Reshaping a minibinder against a bacterial Post-SET domain-containing protein

The target is a bacterial Post-SET domain-containing protein, shown as a sequence that may be just one of its domains. Its binding site consists mostly of loops, with some strand and helix, and mixes hydrophobic patches with charged side chains. The binder is a helical miniprotein of 64 residues. Every structure and every change in binding described here comes from calculation, not experiment.

Target sequence: MYPERYRHNPLYPTDSDFKIIKRDQITGLGVITKRSFETGDVVAALAGEVTTELTQHSLEIEPGLHLLDMHFAGFFLHSCHPNVCLDMPNRLVYALRPIAPNDYLLMDYGQTESVLFKQLECQCGSDNCRGWITGHAEGPNVELVEYQAFLQKQNVLA

Starting binder: DDLFDELERSEEFREFIREFLEEMRERGIYVSYEDLVDMFRNLYDDYLEDGDFEELKEAFFRNR

Structure prediction before any mutation:
Amino acid sequence: MYPERYRHNPLYPTDSDFKIIKRDQITGLGVITKRSFETGDVVAALAGEVTTELTQHSLEIEPGLHLLDMHFAGFFLHSCHPNVCLDMPNRLVYALRPIAPNDYLLMDYGQTESVLFKQLECQCGSDNCRGWITGHAEGPNVELVEYQAFLQKQNVLA
Amino acid sequence: DDLFDELERSEEFREFIREFLEEMRERGIYVSYEDLVDMFRNLYDDYLEDGDFEELKEAFFRNR
């Protein structure tokens, strides 16, 4: 999945084990697994470009330092009930629970990211869904039209 | 595969990639032409029937 210029690592994801697909018009792209994992398994190691800029598809390593991964983990979808955990200092992905073939790899953006490039309304459907997703060191951006629309929907349903 | 290699040579595809790169740069994403083409090569088989690169670009910008 990564370009050949990255150092070979036997834990890097392969096209035999994973696929990037379009989930839908609302969610965008996601990553599915073609194989199963058990709780605690190493799912993959990560490669990418290290940058000081927060961008779309970047993953926070530590405050002010990000990994841009446009070939694999940059496309992980958010869930409030995730099935993977990212150990970004070590560039490793672990299974939090059993993962079956054709499952999406789902991370909790608020656990990894201090600040999101783009806050979003969550579509995960989990019982513990937080509704509006931010990084763990920020609040909702009240100026976003998408957030204002989210609040209006909450008032109608409430 | 050979079908993607043929597509990659087309001026329509090359122009699409250049426009996509400009949109990415406007959003602070700095990647090479080759890296973006490699991304599309990895996604091509999933979109063989659809072939709509604008839809793929929109999906790319919808995520995180």

At the start, the binder's Met24, Val31, Met39 and Phe60 gather around the target's Met70. Its third and fourth helices run past the target's Lys19, Ile20, Lys22 and Leu29, and its tail reaches the target's Tyr109. Each mutant is compared with the current lead, the best design up to that point.

Mutant 1. The first swap is Glu55 to Asp, in the binder's fourth helix. Glu55 lies against the target's Lys22, forms a salt bridge with it and hydrogen-bonds to Gln25. Predicted binding hardly changes, so the starting design remains the lead. The shorter acid keeps the salt bridge but gives up the other contacts, which suggests that they contribute little.

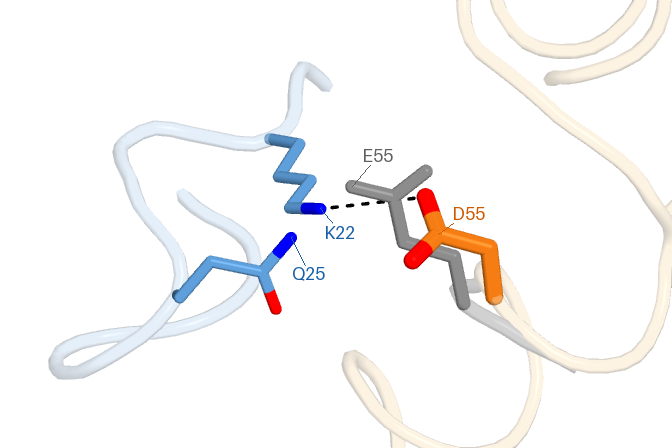
Glu55 to Asp near the target's Lys22 and Gln25, with the old side chain gray, the new one orange and target residues blue. The close-ups each come from a single predicted structure, whose polar contacts are dashed; the text counts only contacts that most of the models share.

Mutant 2. This mutant combines Tyr47 to Pro, Ala59 to Ile and Phe61 to Gln. On the target, Tyr47 touches Lys22, Ala59 sits against Gly28 and Leu29, and the backbone of Phe61 hydrogen-bonds to Gln56. The calculation strongly disfavors the combination and cannot place it reliably. Proline may disrupt the third helix, and branched isoleucine may fit poorly where alanine sat, but the swaps cannot be judged separately.

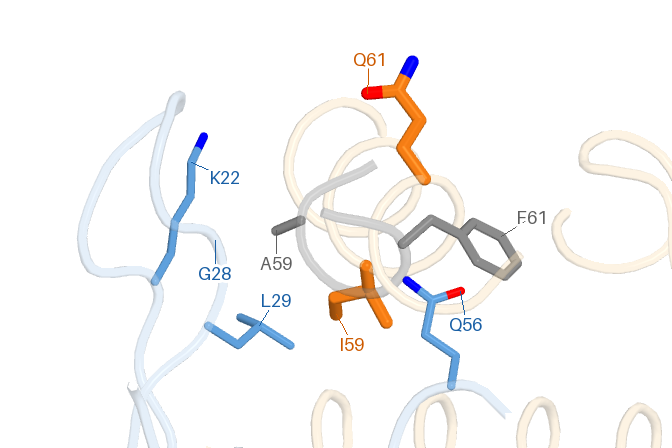
Ala59 to Ile and Phe61 to Gln, laid onto the earlier pose, with the target's Lys22, Gly28, Leu29 and Gln56.

Mutant 3. Next come Arg27 to Tyr, Leu56 to Met and Phe61 to Met. Arg27, in the second helix, grazes the target's Gln56 and Phe117, Leu56 rests on its Leu29, and Phe61 makes the backbone bond to Gln56. The modelled interface deteriorates sharply, leaving no dependable placement. Methionine can make the same backbone bond, so altered packing within the binder is one possible cause; the contacts do not settle it.

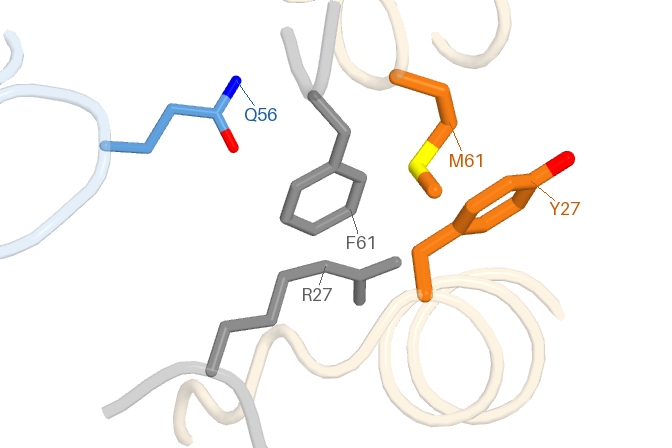
Phe61 to Met and Arg27 to Tyr, with the target's Gln56.

Mutant 4. The swap is Leu43 to Ile, at a third-helix position that rests against the target's Ile20. The mutant performs about as well as the current lead in silico and is not kept. Isoleucine makes the same contact, so this patch appears to accept either shape of a similarly sized hydrophobic group.

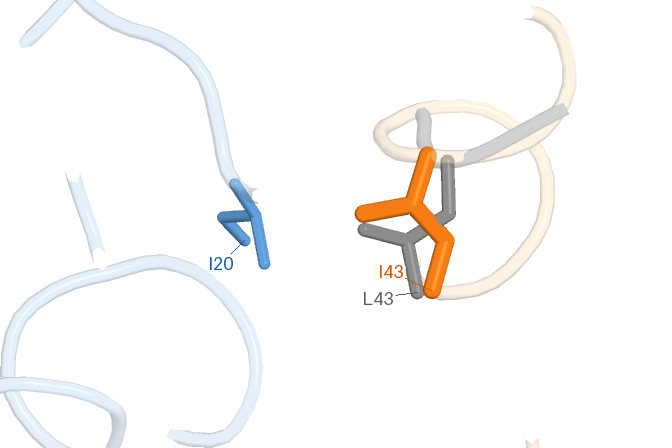
Leu43 to Ile beside the target's Ile20.

Mutant 5. Here the swaps are Leu36 to Val, Phe60 to Lys and Arg62 to Glu. Leu36 brushes the target's Met70. Phe60 nestles among its His57, Met70 and Phe75, with a backbone hydrogen bond to His57, while Arg62 lies along the target loop from Gln25 to Gly28 and bonds to the Gln25 backbone. These changes are expected to hurt badly, and the binder's position becomes uncertain. Putting a charge into the largely hydrophobic niche of Phe60 is a likely cost, although either other swap could contribute.

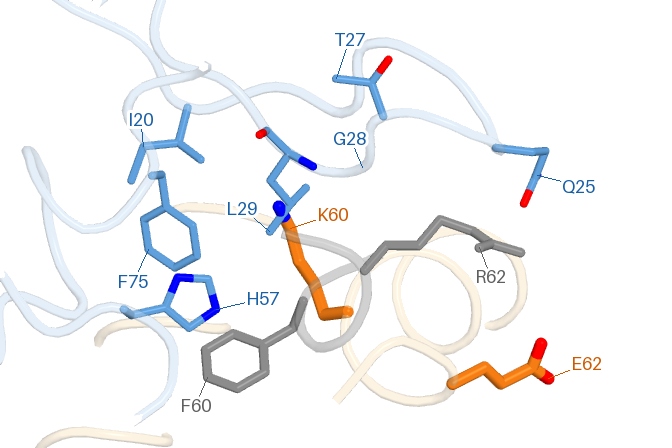
Phe60 to Lys and Arg62 to Glu, laid onto the earlier pose, with target residues including Gln25, His57 and Phe75.

Mutant 6. This one changes Ile29 to Met in the loop after the binder's second helix, where isoleucine touches the target's Thr55 and Gln56. The modelled interface improves, and the mutant becomes the current lead. Met29 keeps those contacts and also reaches the target's Leu68. Its longer, flexible chain probably covers hydrophobic surface that isoleucine could not reach.

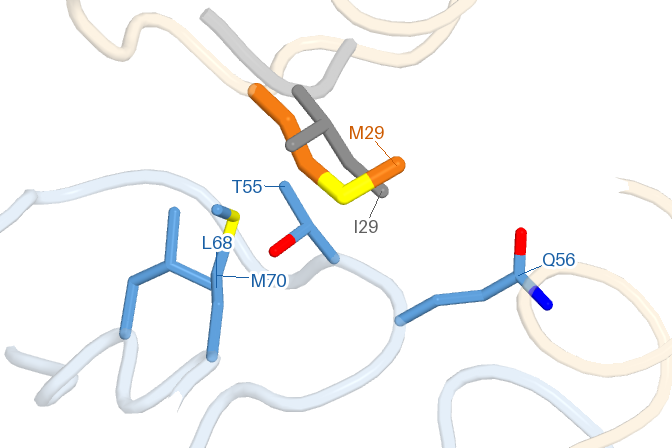
Ile29 to Met among the target's Thr55, Gln56, Leu68 and Met70.

Mutant 7. The swaps are Tyr47 to Leu, Glu55 to Ala and Arg64 to Lys. Tyr47 touches the target's Lys22, and Glu55 pairs with that lysine and bonds to Gln25. Arg64, at the binder's end, lies against the target's Tyr109, bonds to its Ser58 backbone and forms a salt bridge with Glu113. The calculation shows no clear preference, and the lead stands. Lys64 reproduces the arginine's contacts, while Leu47 has no consistent partner and Ala55 only grazes Lys22. Even the salt bridge from position 55 seems dispensable here.

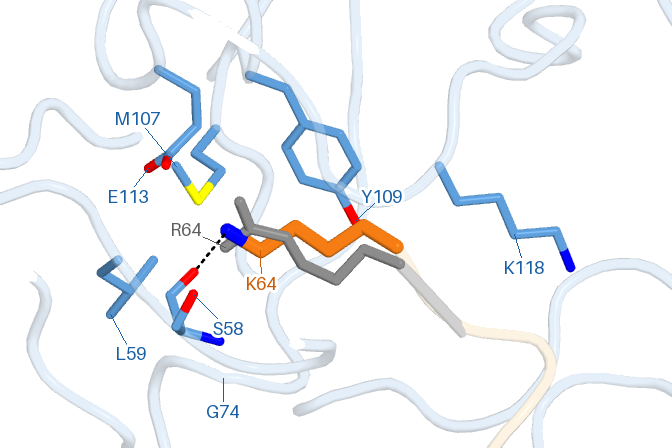
Arg64 to Lys, with target residues including Ser58, Tyr109 and Glu113.

Mutant 8. In the fourth helix, the swap is Ala59 to Glu; the alanine sits against the target's Leu29. This mutant outperforms the current lead in silico and replaces it. Glu59 still touches Leu29, and now also lies along the target's Lys22 and forms a salt bridge with it. Some contacts fade elsewhere, including binder Leu56 with target Leu29. The likely advantage is a side chain whose stem meets hydrophobic surface while its tip meets an opposite charge.

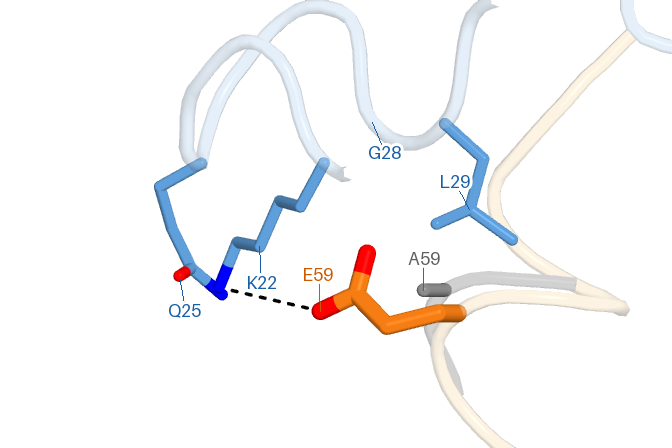
Ala59 to Glu near the target's Lys22, Gln25, Gly28 and Leu29.

Mutant 9. This mutant carries Asp35 to Asn, Glu59 to Lys and Asn63 to Ser. Asp35, in the third helix, forms a salt bridge with the target's Arg5 and contacts Pro3 and His71, though it also sits near the like-charged Glu49. Glu59 pairs with the target's Lys22, and Asn63 in the tail touches or bonds to its Leu29, Gln56 and His57. Predicted binding falls steeply, with no trustworthy arrangement of the complex. Removing both acids and facing Lys22 with another positive charge plausibly explains this, though no swap is isolated.

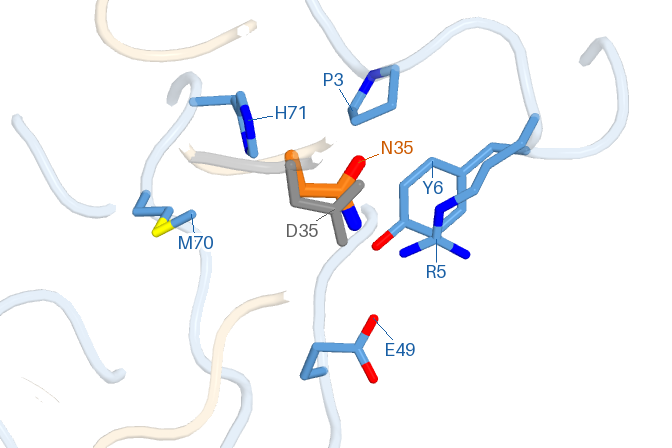
Asp35 to Asn, laid onto the earlier pose, with target residues including Pro3, Arg5, Glu49 and His71.

Mutant 10. Along the third helix, the swaps are Met39 to Ile, Asn42 to Glu and Leu43 to Val. The original residues respectively touch the target's Met70, hydrogen-bond to its Met1 backbone and rest on its Ile20. The set is heavily disfavored by the calculation, which finds no convincing fit. The shorter branched residues may fall short of their partners, and glutamate lacks asparagine's ability to donate a side-chain hydrogen bond.

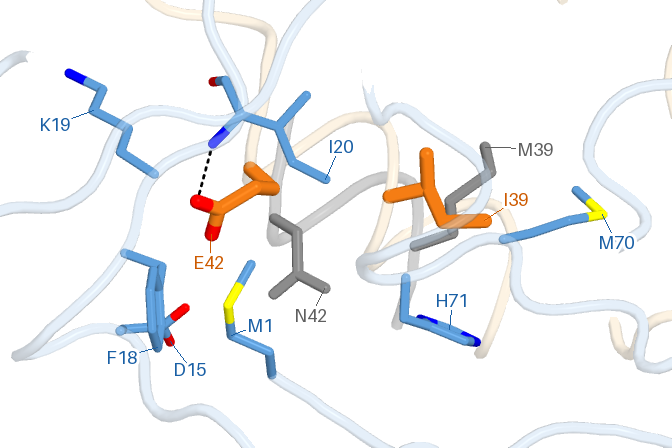
Asn42 to Glu and Met39 to Ile, with target residues including Met1, Ile20 and Met70.

Mutant 11. The swap Tyr47 to Ile replaces a ring that leans on the target's Lys22. The modelled interface is essentially as good as before, and tyrosine stays. Ile47 only skims the target's Lys22 and Leu29. Together with mutant 7, this suggests that the ring's contact matters little.

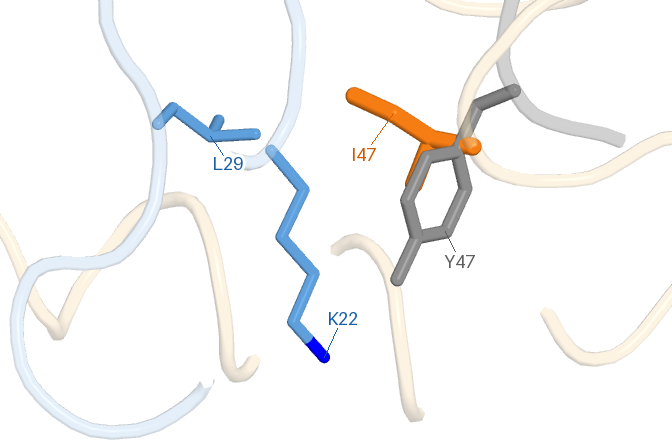
Tyr47 to Ile near the target's Lys22 and Leu29.

Mutant 12. Toward the binder's end come Glu59 to Leu, Asn63 to Thr and Arg64 to Tyr. On the target, Glu59 engages Lys22 and Leu29, Asn63 bonds to Gln56 and the Leu29 backbone, and Arg64 contacts Ser58, Gly74, Tyr109 and Glu113. The mutant underperforms by a wide margin in silico and cannot be positioned with confidence. Neither leucine nor tyrosine can keep its predecessor's salt bridge, and threonine may miss the backbone bond to Leu29; any of these could matter.

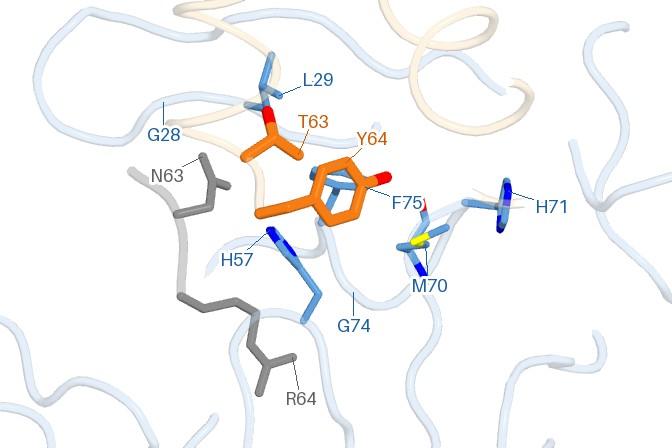
Arg64 to Tyr and Asn63 to Thr, laid onto the earlier pose, with target residues including Leu29, His57 and Gly74.

Mutant 13. The swaps are Phe40 to Ile in the third helix, Leu48 to Ala in the following loop and Leu56 to Ile in the fourth helix. None of these residues consistently touches the target in the current lead. The calculation favors the mutant, so all three are carried forward. The new residues also lack lasting target contacts, and binder Tyr47 leaves the target's Lys22. The contacts do not explain the gain, which might reflect how the binder's own helices settle together.

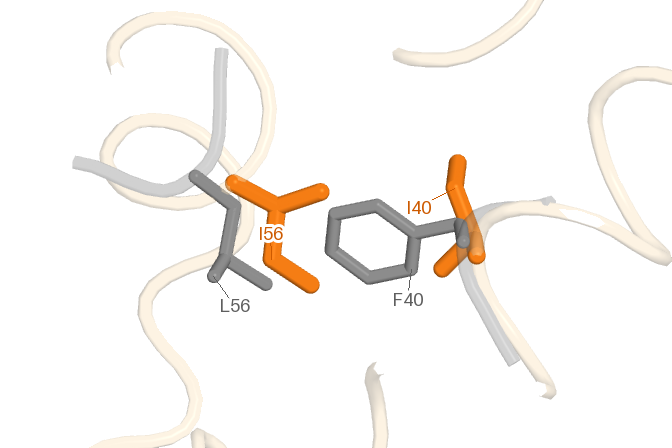
Leu56 to Ile and Phe40 to Ile, with no target residue close enough to draw.

Mutant 14. This mutant brings together Asp1 to Ser, Gly28 to Met and Asp38 to Val. Asp1 has no regular target partner, Gly28 in the binder's loop grazes the target's Glu53 and Thr55, and Asp38 in the third helix touches its Pro3. The combination is expected to help and becomes the current lead. Met28 lies against the target's Glu53, and Val38 touches both Pro3 and His71, while Ser1 stays uninvolved. Binder Asp35 also settles against His71, and Met39 trades that histidine for Phe75. Added nonpolar contact may account for the gain, but this mutant alone cannot divide the credit.

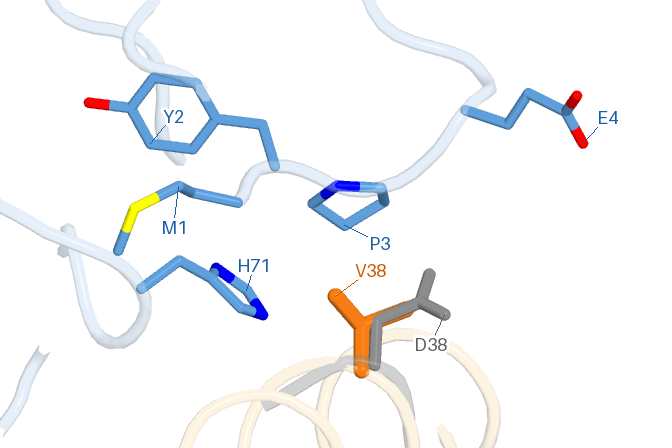
Asp38 to Val, with target residues including Pro3 and His71.

Mutant 15. Asp2 to Glu alters a first-helix residue with no consistent target contact. It is expected neither to help nor to hurt appreciably, and is not kept. Glu2 likewise has no partner, as might be expected of a conservative swap outside the interface.

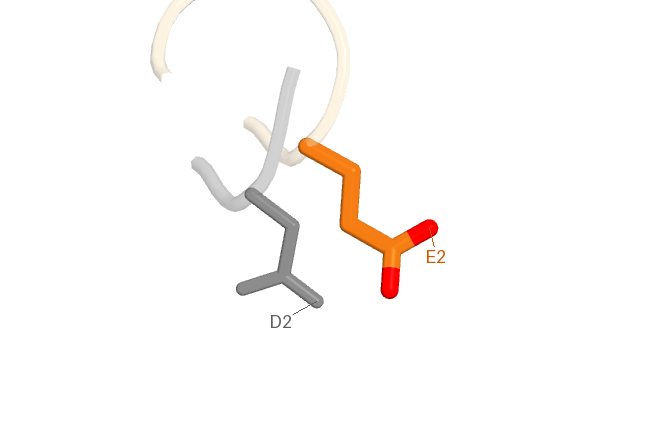
Asp2 to Glu, with no target residue close enough to draw.

Mutant 16. The swaps Glu15 to Arg, Tyr30 to His and Phe53 to Leu fall in the binder's second helix, the next loop and the fourth helix. None of the old residues holds a contact with the target. In silico the result is roughly a tie, leaving the lead unchanged. The replacements do not engage the target either, which probably explains why even a charge reversal is tolerated.

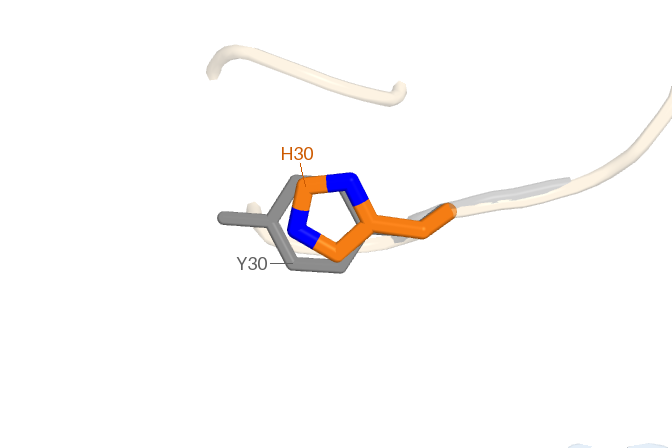
Tyr30 to His, with no target residue close enough to draw.

Mutant 17. The swap Met28 to Gly removes the side chain lying against the target's Glu53 and restores the starting residue. The modelled interface deteriorates drastically, and no reliable placement emerges. This isolates Met28 as important to the current lead, perhaps because it covers the nonpolar stem of Glu53 or steadies the binder's loop. Earlier leads managed with glycine, however, so the dependence seems tied to the other swaps now present.

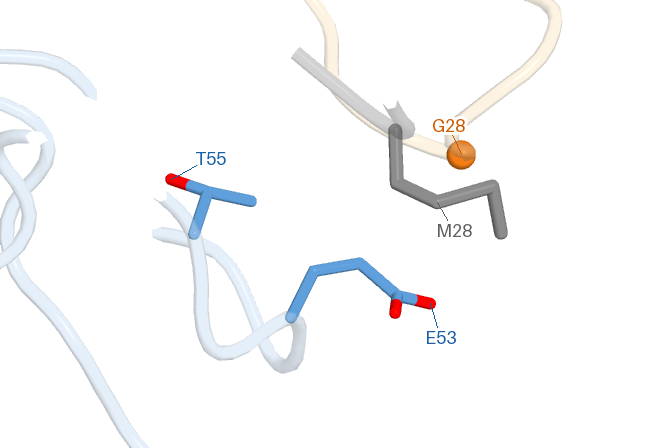
Met28 to Gly, laid onto the earlier pose, with the target's Glu53 and Thr55.

Mutant 18. Here the swaps are Arg27 to Leu, Leu43 to Ala and Glu59 to Val. On the target, Arg27 lightly contacts Thr55 and Gln56, Leu43 rests on Ile20 and Leu29, and Glu59 touches Leu29 and pairs with Lys22. A large loss of binding is predicted, with the binder's placement unresolved. Alanine probably leaves a hydrophobic gap, and valine cannot form the salt bridge, but their separate costs are unknown.

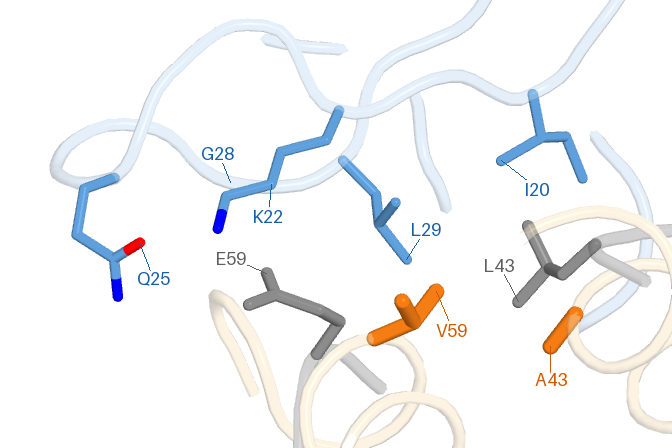
Glu59 to Val and Leu43 to Ala, laid onto the earlier pose, with target residues including Ile20, Lys22 and Leu29.

Mutant 19. This mutant contains Met24 to Tyr, Asn42 to His and Phe60 to Lys. Met24 touches the target's Met70, Asn42 bonds to its Met1 backbone, and Phe60 sits among its His57, Met70 and Phe75. The calculation strongly disfavors the result and yields no credible docking. Lys60 is shared with mutant 5, which strengthens the suspicion that this niche rejects a charge, though it is never tried alone.

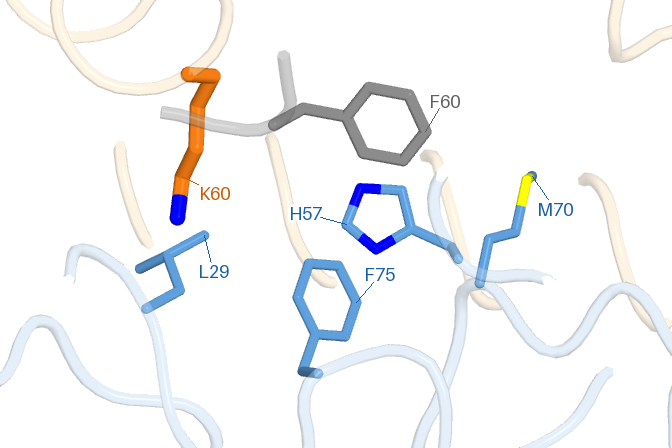
Phe60 to Lys, laid onto the earlier pose, with the target's Leu29, His57, Met70 and Phe75.

The best design overall is mutant 14, which carries Asp1 to Ser, Gly28 to Met, Ile29 to Met, Asp38 to Val, Phe40 to Ile, Leu48 to Ala, Leu56 to Ile and Ala59 to Glu. It far outperforms the starting binder in silico, and its interface is predicted with confidence.

Final binder: SDLFDELERSEEFREFIREFLEEMRERMMYVSYEDLVVMIRNLYDDYAEDGDFEEIKEEFFRNR

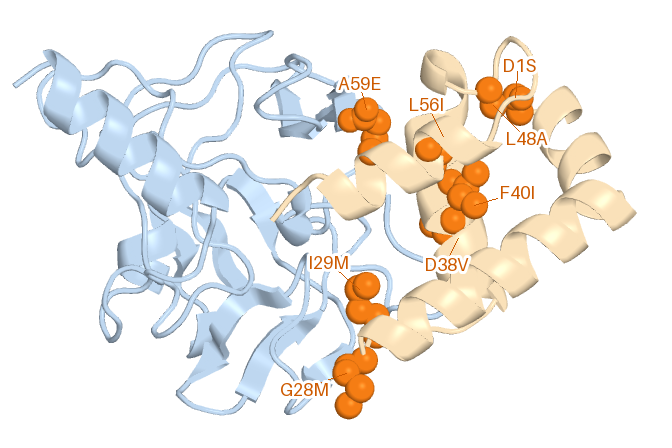
The whole final complex, with the target pale blue, the binder pale orange and side chains that differ from the start shown as orange spheres.

The predictions favor a hydrophobic center bordered by well-placed charges. The binder's Met24, Val31, Leu36, Met39 and Phe60 surround the target's Met70, with the last two also reaching Phe75. Binder position 43 suits leucine, or isoleucine where tested, against the target's Ile20. Single swaps give the clearest support to three binder residues: Met28 against the target's Glu53, Met29 reaching its Leu68, and Glu59 spanning its Leu29 and Lys22.

Around that center, the favored model keeps the binder's Asp35 and Asp46 opposite the target's Arg5 and Lys19, Asn42 bonded to the target's Met1 backbone, and Val38 against its Pro3 and His71. The backbone of the binder's last residues bonds to the target's Gln56 and His57. Binder positions 47 and 55 appear forgiving, as do the tested swaps at 2, 15, 30 and 53, and position 64 accepts arginine or lysine.

The calculations argue against returning binder position 28 to glycine in this design. More tentatively, because the evidence comes from combined swaps, they discourage lysine at 60, lysine or bulky hydrophobic residues at 59, smaller side chains at 43, proline at 47, and replacing Asn42 or Asn63.